The target is a restriction endonuclease type IV Mrr domain-containing protein, possibly just one domain of it.

Target sequence: MEKGRNFRNTASFGKRQEYVVIAELLRRGFDVYQTLVDDQGIDCIIRQERGGELRYLDIQIKARSKECSSKDVGRFAAMNIIDPRPNYFFIFYSEQTNTYWVVPSEDLVKLAYRNKTGKKRVDTASISAMLEQMAQ

Starting nanobody (both chains are numbered sequentially): QVQLQESGGGLVQAGGSLRLSCAASGSTSRIILMGWYRQAPGKEREFVAGIPRSGSTEYADSVKGRFTISRDNDTVYLQMNSLKPEDTAVYYCAALARRSPSSRPFDRYWGQGTQVTVSS

The predicted pose of the binder on its target:
């Protein structure tokens, strides 16, 4: 019986997935700083030194639990893309296959459609199609 | 490079059915996803359904169980059953395609839209 995960709420489960991704970034040698408040769509920041300059990459993590019933490992919820920019990246993580995708916000926003208030939204189907193309 | 031609819109009573069609032409081999969006008067354009070249179809929660997207080669269909007045909108076909065979950039193409009006 795989049902009955009632001990932790969704927010607690999502935080665990953030830690999994952050741990992988640290394992790969990245200099990672976690945000205390996530109201700006930034879960962590990667500090890099490139050519003597410090650069900061804003990272939003989108994780998918292995308990999801969908067979598509690259299926993620629709999302709004706010303020796409060169130093802003999305990391999509599928726990089921331990698969990571790193997508620049400026690439992700090209999949979007505009509402009349100027918000750019990307549907689940477009995200999944993009991630599948990246795996090929 | 990709052209989309929609058909099948019209007026129907609540509870009725319609089937929309969208024929793609041009550089269709680059298409990785086709789908339907809609925009009601005074509302934001919203996703309705999508069908990738391979993989699972996707539906907005508001249409699950009532609408079915399908594909026959470069033509995509949207079967709309149990229509409600809230489904009244201009329906747009859309395609997402690679700009080139090896390129990461994607282009999105839109049809002209077809009106669906559901009367109570």
């Amino acid at each position: 019986m795989e049902k009955g995960r009632n001990f932790r709420n969704t927010a607690s489960f999502g935080k665990r997935q953030e830690y999994v991704v952050i741990a992988e970034l640290l394992r790969r040698g990245f200099d990672v700083y976690q945000t205390l408040v996530d109201d700006q769509g930034i879960d962590c920041i990667i500090r890099q030194e490139r050519g003597g300059e410090l650069r900061y990459l804003d990272i939003q993590i989108k994780a998918r639990s292995k308990e999801c019933s969908s067979k598509d490992v690259g299926r993620f919820a629709a999302m709004n893309i706010i303020d796409p920019r060169p130093n802003y990246f999305f990391i999509f993580y599928s726990e089921q296959t331990n698969t990571y995708w790193v997508v620049p916000s400026e690439d992700l926003v090209k999949l979007a459609y505009r509402n009349k208030t100027g918000k750019k939204r990307v549907d689940t189907a477009s995200i999944s199609a993009m991630l599948e193309q990246m795996a090929q | 490079q990709v052209q989309l031609q929609e058909s099948g819109g019209g007026l129907v009573q609540a509870g009725g059915s319609l089937r929309l069609s969208c024929a793609a032409s041009g550089s269709t081999s680059r298409i990785i996803l086709m789908g339907w969006y809609r925009q009601a008067p005074g509302k934001e354009r919203e996703f309705v359904a999508g069908i990738p070249r391979s993989g699972s179809t996707e539906y907005a929660d508001s249409v699950k169980g009532r609408f079915t997207i399908s594909r026959d080669n470069d033509t995509v269909y949207l079967q709309m059953n149990s229509l409600k007045p809230e489904d009244t909108a201009v329906y747009y076909c859309a395609a997402l395609a690679r700009r080139s065979p090896s390129s990461r950039p994607f282009d999105r193409y839109w049809g002209q839209g077809t009106q669906v009006t559901v009367s109570s």

All structures and binding effects described here are computed predictions, not measurements.

## Leucine at 52

The binder's Pro52, in CDR2, has no steady contact with the target, so what does p.Pro52Leu do? The mutant outperforms the starting sequence in silico and becomes the parent sequence. Leu52 rests against the target's helical Ser128, Ala129 and Glu132, probably covering surface that proline could not reach. The binder's Arg108 also gains a salt bridge to target Asp123.

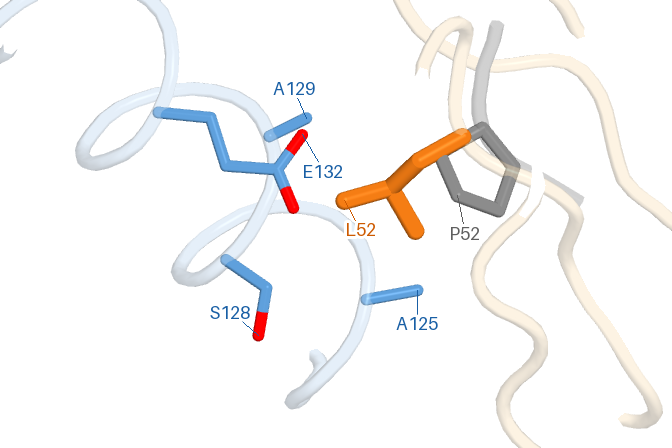
The p.Pro52Leu substitution near target Ala125, Ser128, Ala129 and Glu132, with the old side chain gray, the new one orange and target residues blue. The close-ups each come from a single predicted structure, whose polar contacts are dashed; a bond that most other predictions lack is treated as absent in the text.

## Leucine at 108

Besides that salt bridge, Arg108 in CDR3 hydrogen-bonds to target Ser126 and the backbone of target Leu111. How does p.Arg108Leu fare? It is predicted to weaken binding greatly and is discarded. Leucine only grazes target Lys110, Leu111 and Ala112, and its hydrocarbon side chain cannot replace any of the polar bonds.

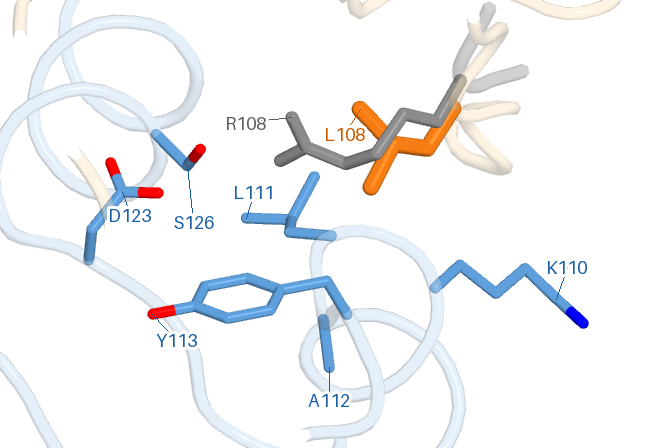
The p.Arg108Leu substitution with target Lys110, Leu111, Ala112, Tyr113, Asp123 and Ser126.

## Tyrosine at 107

What follows from p.Asp107Tyr, at a CDR3 aspartate with no lasting target contact? The predicted effect is positive, and the substitution is kept. Tyr107 lies against target Lys110, where its ring may cover the lysine's long hydrocarbon stem.

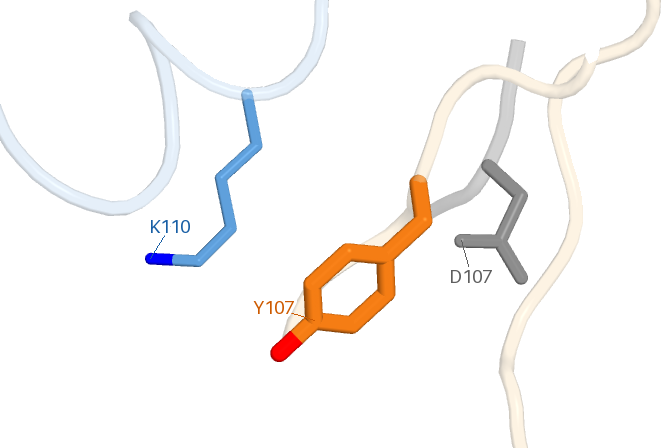
The p.Asp107Tyr substitution beside target Lys110.

## Leucine at 106

Phe106 in CDR3 nestles against the target's Met130 and Gln133. What is the effect of p.Phe106Leu? The result is a large predicted loss, so phenylalanine stays. Leucine touches the same two residues, but salt bridges from binder Arg104 to target Asp107 and from binder Arg108 to target Asp123 disappear, as does binder Trp110's contact with target Tyr113. Phenylalanine may help position the whole loop.

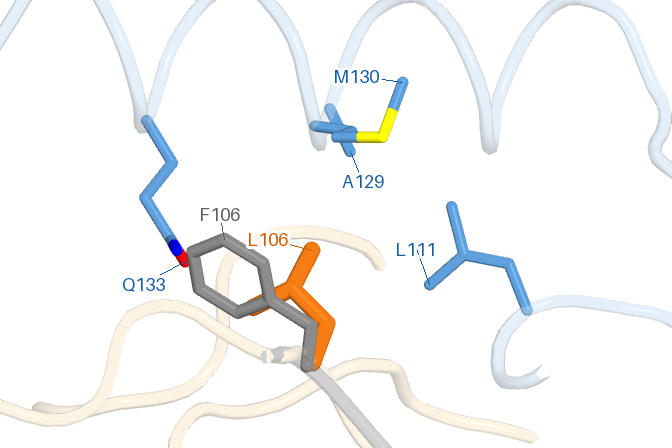
The p.Phe106Leu substitution with target Leu111, Ala129, Met130 and Gln133.

## Proline at 58, glutamine at 96

Glu58 in CDR2 forms a salt bridge with target Arg75 and touches target Thr124 and Ala125, while Leu96 in CDR3 contacts target Leu111 and Ser126. What happens with p.Glu58Pro+p.Leu96Gln? The pair is expected to enhance affinity, and both substitutions enter the parent sequence.

Pro58 merely brushes Ala125. Gln96 keeps leucine's contacts and adds a hydrogen bond to the Ser126 backbone, and the binder's framework Tyr37 also bonds to Ser126. These bonds may outweigh the lost salt bridge, but neither substitution can be credited alone.

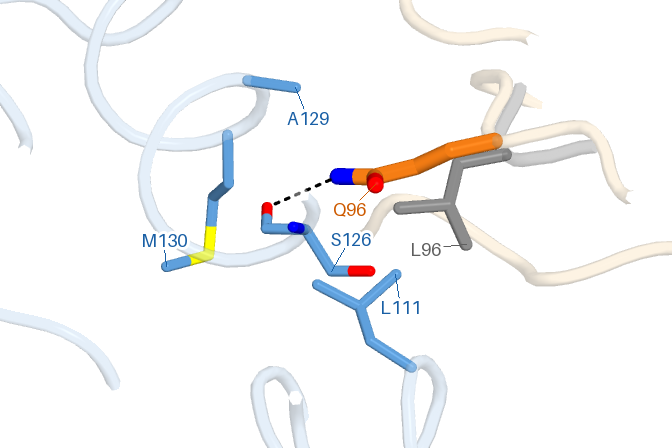
The p.Leu96Gln substitution with target Leu111, Ser126, Ala129 and Met130.

## Valine at 106

With binder Phe106 still against target Met130 and Gln133, how does p.Phe106Val compare? It underperforms the parent sequence by a wide margin in silico and is dropped. Valine touches target Leu111 instead, and seems too short to reach phenylalanine's partners.

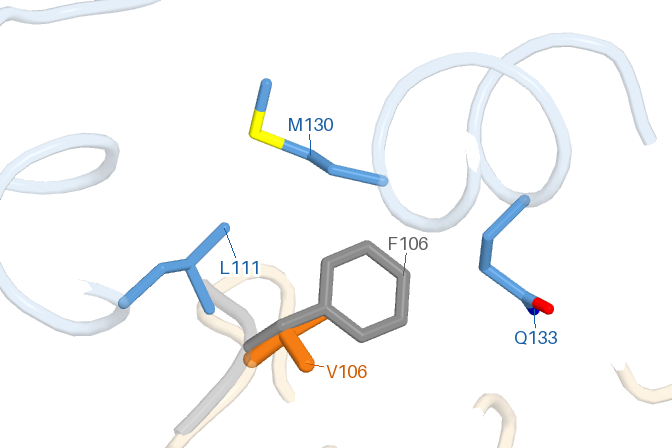
The p.Phe106Val substitution with target Leu111, Met130 and Gln133.

## Arginine at 107

The binder's Tyr107 leans on target Lys110, so what comes of p.Tyr107Arg? The predicted effect is strongly negative, and tyrosine is retained. The mutant cannot be placed reliably on the target. Losing the ring and bringing a positive charge near lysine are plausible causes, though there are no contacts to confirm either.

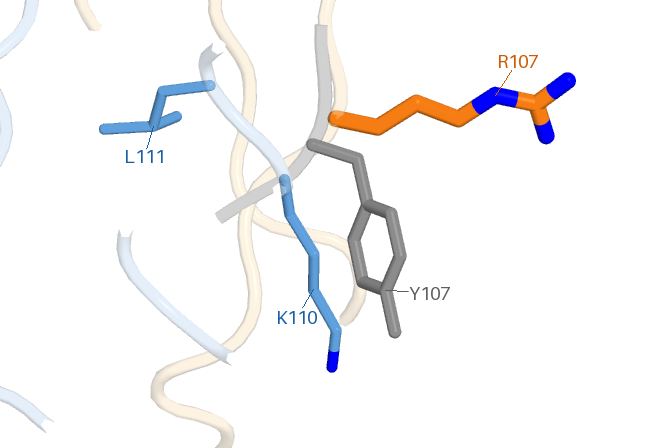
The p.Tyr107Arg substitution with target Lys110 and Leu111.

## Asparagine at 104, aspartate at 107

In CDR3, Arg104 forms a salt bridge with target Asp107, and Tyr107 contacts target Lys110. What does p.Arg104Asn+p.Tyr107Asp do? It is expected to reduce affinity sharply, and neither substitution is kept. Asn104 hardly reaches the target's aspartate, the binder's restored Asp107 finds no steady partner, and binder Pro105 loses contact with both target residues. This stretch of loop appears to loosen, though the two substitutions' shares cannot be separated.

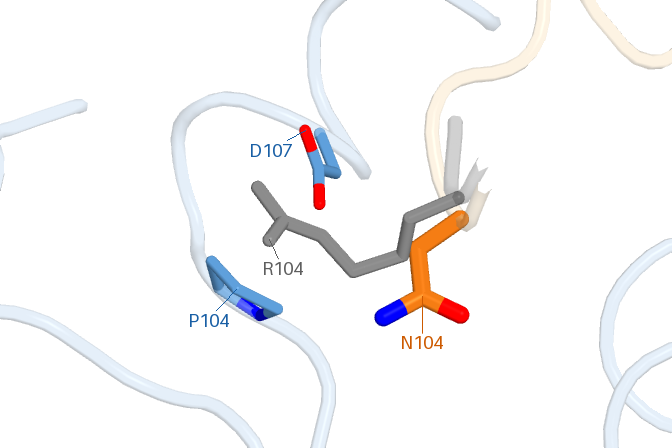
The p.Arg104Asn substitution with target Pro104 and Asp107.

## Aspartate at 104

How does p.Arg104Asp fare alone, at the binder arginine paired with target Asp107? A large predicted loss leaves the parent sequence unchanged. The new aspartate makes no stable target contact. Like asparagine, it lacks arginine's reach and positive charge, and the target's aspartate may also repel it.

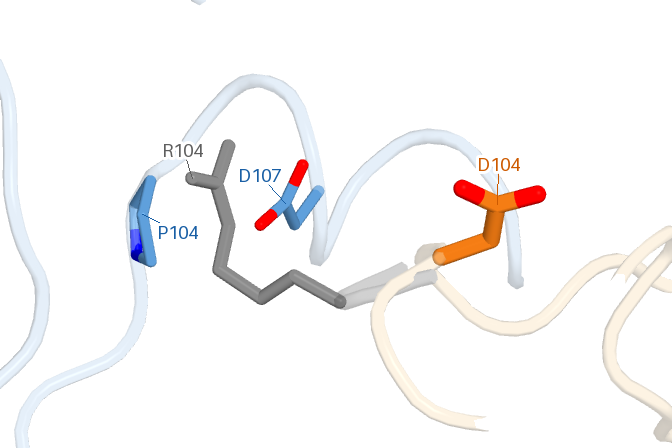
The p.Arg104Asp substitution with target Pro104 and Asp107.

## Leucine at 107

What happens when p.Tyr107Leu changes the binder side chain resting on target Lys110? Binding is predicted to weaken substantially, so the mutant is set aside. No dependable binding arrangement emerges. Since aspartate, arginine and leucine all trail tyrosine, its flat ring may matter more than charge or hydrophobicity alone.

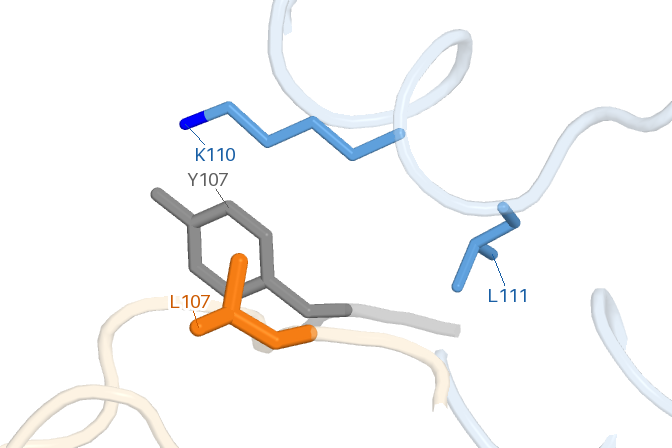
The p.Tyr107Leu substitution with target Lys110 and Leu111.

## Tyrosine at 58

Binder Pro58 makes only glancing contact with target Ala125. What is the effect of p.Pro58Tyr? The mutant underperforms badly in silico, and proline remains. Yet Tyr58 hydrogen-bonds to target Asp72 and Ser128 and lies against target Arg75, Thr124 and Ala125. Meanwhile, binder Tyr37 loses its bond to target Ser126, and binder Gln96 trades that serine's backbone for its side chain. The bulky ring may shift the binder, but the contacts do not fully explain the loss.

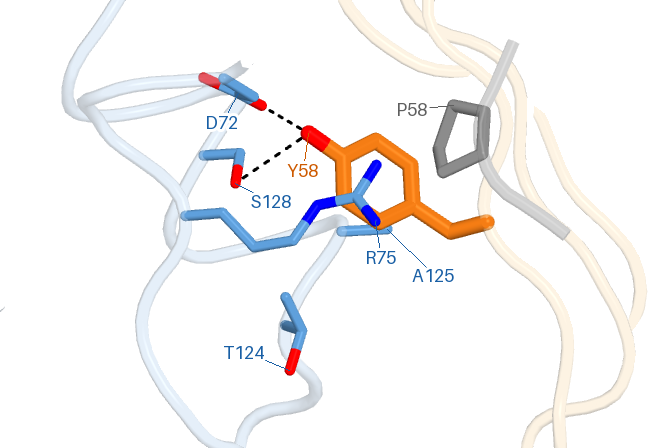
The p.Pro58Tyr substitution with target Asp72, Arg75, Thr124, Ala125 and Ser128.

## Aspartate at 108

Binder Arg108 links the target's Leu111, Asp123 and Ser126, so what does p.Arg108Asp bring? The predicted effect is heavily negative, and the substitution is rejected. The mutant's position on the target is uncertain. Aspartate is probably too short to span these partners, and it would carry the same charge as Asp123.

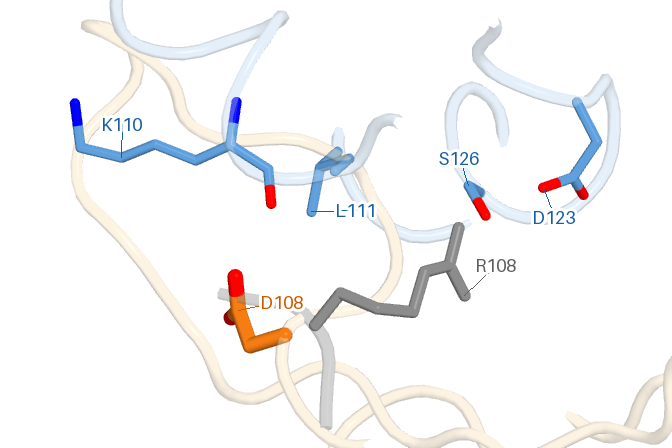
The p.Arg108Asp substitution, laid onto the parent sequence's pose, with target Lys110, Leu111, Asp123 and Ser126.

## Aspartate at 54

Ser54 in CDR2 hydrogen-bonds to target Glu132. How does p.Ser54Asp compare? It is expected to reduce affinity considerably, so serine stays. The hydrogen bond gives way to two neighboring negative charges, which likely repel each other.

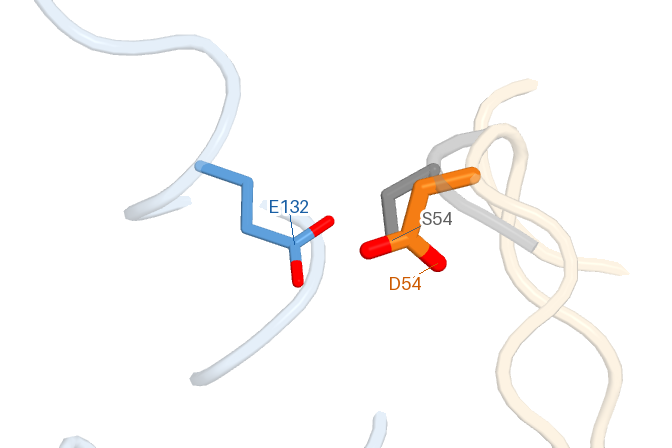
The p.Ser54Asp substitution beside target Glu132.

## Tryptophan at 106

What does p.Phe106Trp do where the binder's phenylalanine meets target Met130 and Gln133? It brings a large predicted loss and is not carried forward. Tryptophan keeps both contacts and adds target Leu111, so the contacts alone offer no explanation. With leucine and valine also falling short, the site may need phenylalanine's particular size and shape.

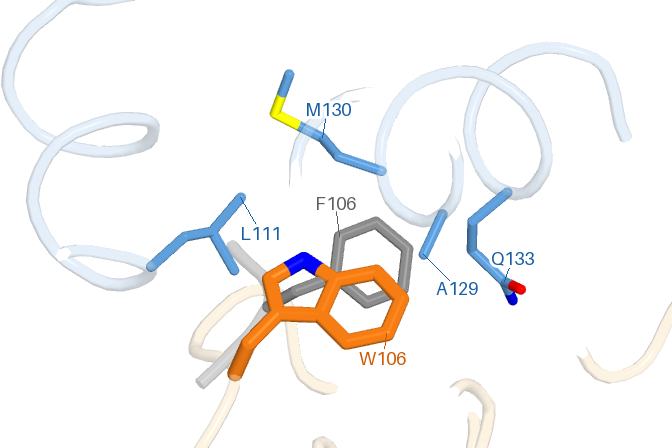
The p.Phe106Trp substitution with target Leu111, Ala129, Met130 and Gln133.

## Tyrosine at 108

How does p.Arg108Tyr fare at the binder arginine bonded to target Leu111, Asp123 and Ser126? It is predicted to weaken binding severely, and arginine is retained. The modelled complex has no trustworthy orientation. Like leucine and aspartate, tyrosine presumably cannot supply both a positive charge and several hydrogen-bond donors.

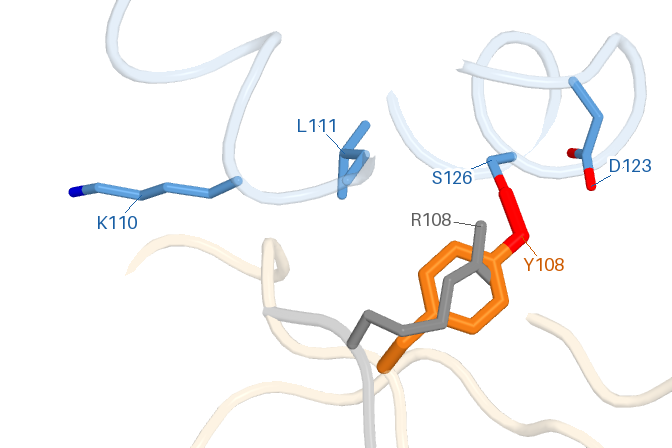
The p.Arg108Tyr substitution with target Lys110, Leu111, Asp123 and Ser126.

## What the target wants

The best design carries p.Pro52Leu+p.Glu58Pro+p.Leu96Gln+p.Asp107Tyr. It far outperforms the starting nanobody in silico, although its interface is predicted with only moderate confidence.

Final sequence: QVQLQESGGGLVQAGGSLRLSCAASGSTSRIILMGWYRQAPGKEREFVAGILRSGSTPYADSVKGRFTISRDNDTVYLQMNSLKPEDTAVYYCAAQARRSPSSRPFYRYWGQGTQVTVSS

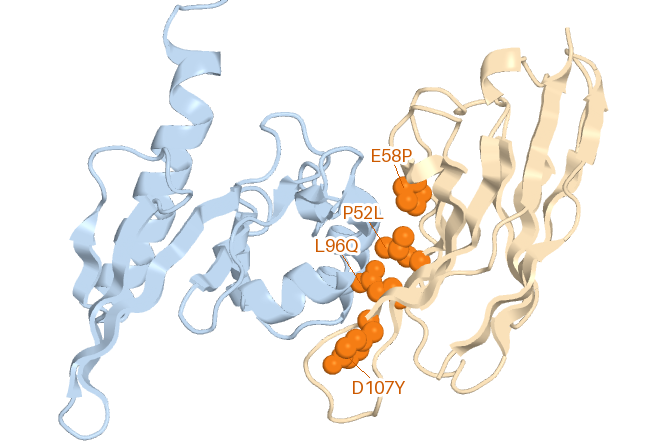
The whole final complex, with the target pale blue, the binder pale orange and side chains that differ from the start as orange spheres.

The predictions favor a CDR3 with Arg104 facing target Asp107, Phe106 against target Met130 and Gln133, Tyr107 on target Lys110, and Arg108 tying together target Leu111, Asp123 and Ser126. In CDR2, they favor hydrophobic Leu52 over target Ser128 and Ala129, and small, neutral Ser54 beside target Glu132. Pro58 and Gln96 are favored as a pair, with the glutamine bonding to the target's Ser126 backbone.

The binder's Ile32 and Leu33 add contact around target Ala129, and its framework Tyr37, Arg45, Phe47 and Trp110 cover target Tyr113 and Asp123, though none of these was varied.

The predictions argue against acidic residues at binder positions 54, 104 and 108, and against replacing either CDR3 arginine or the rings at 106 and 107. They also disfavor tyrosine at 58 and tryptophan at 106, where touching more of the target still comes with weaker predicted binding.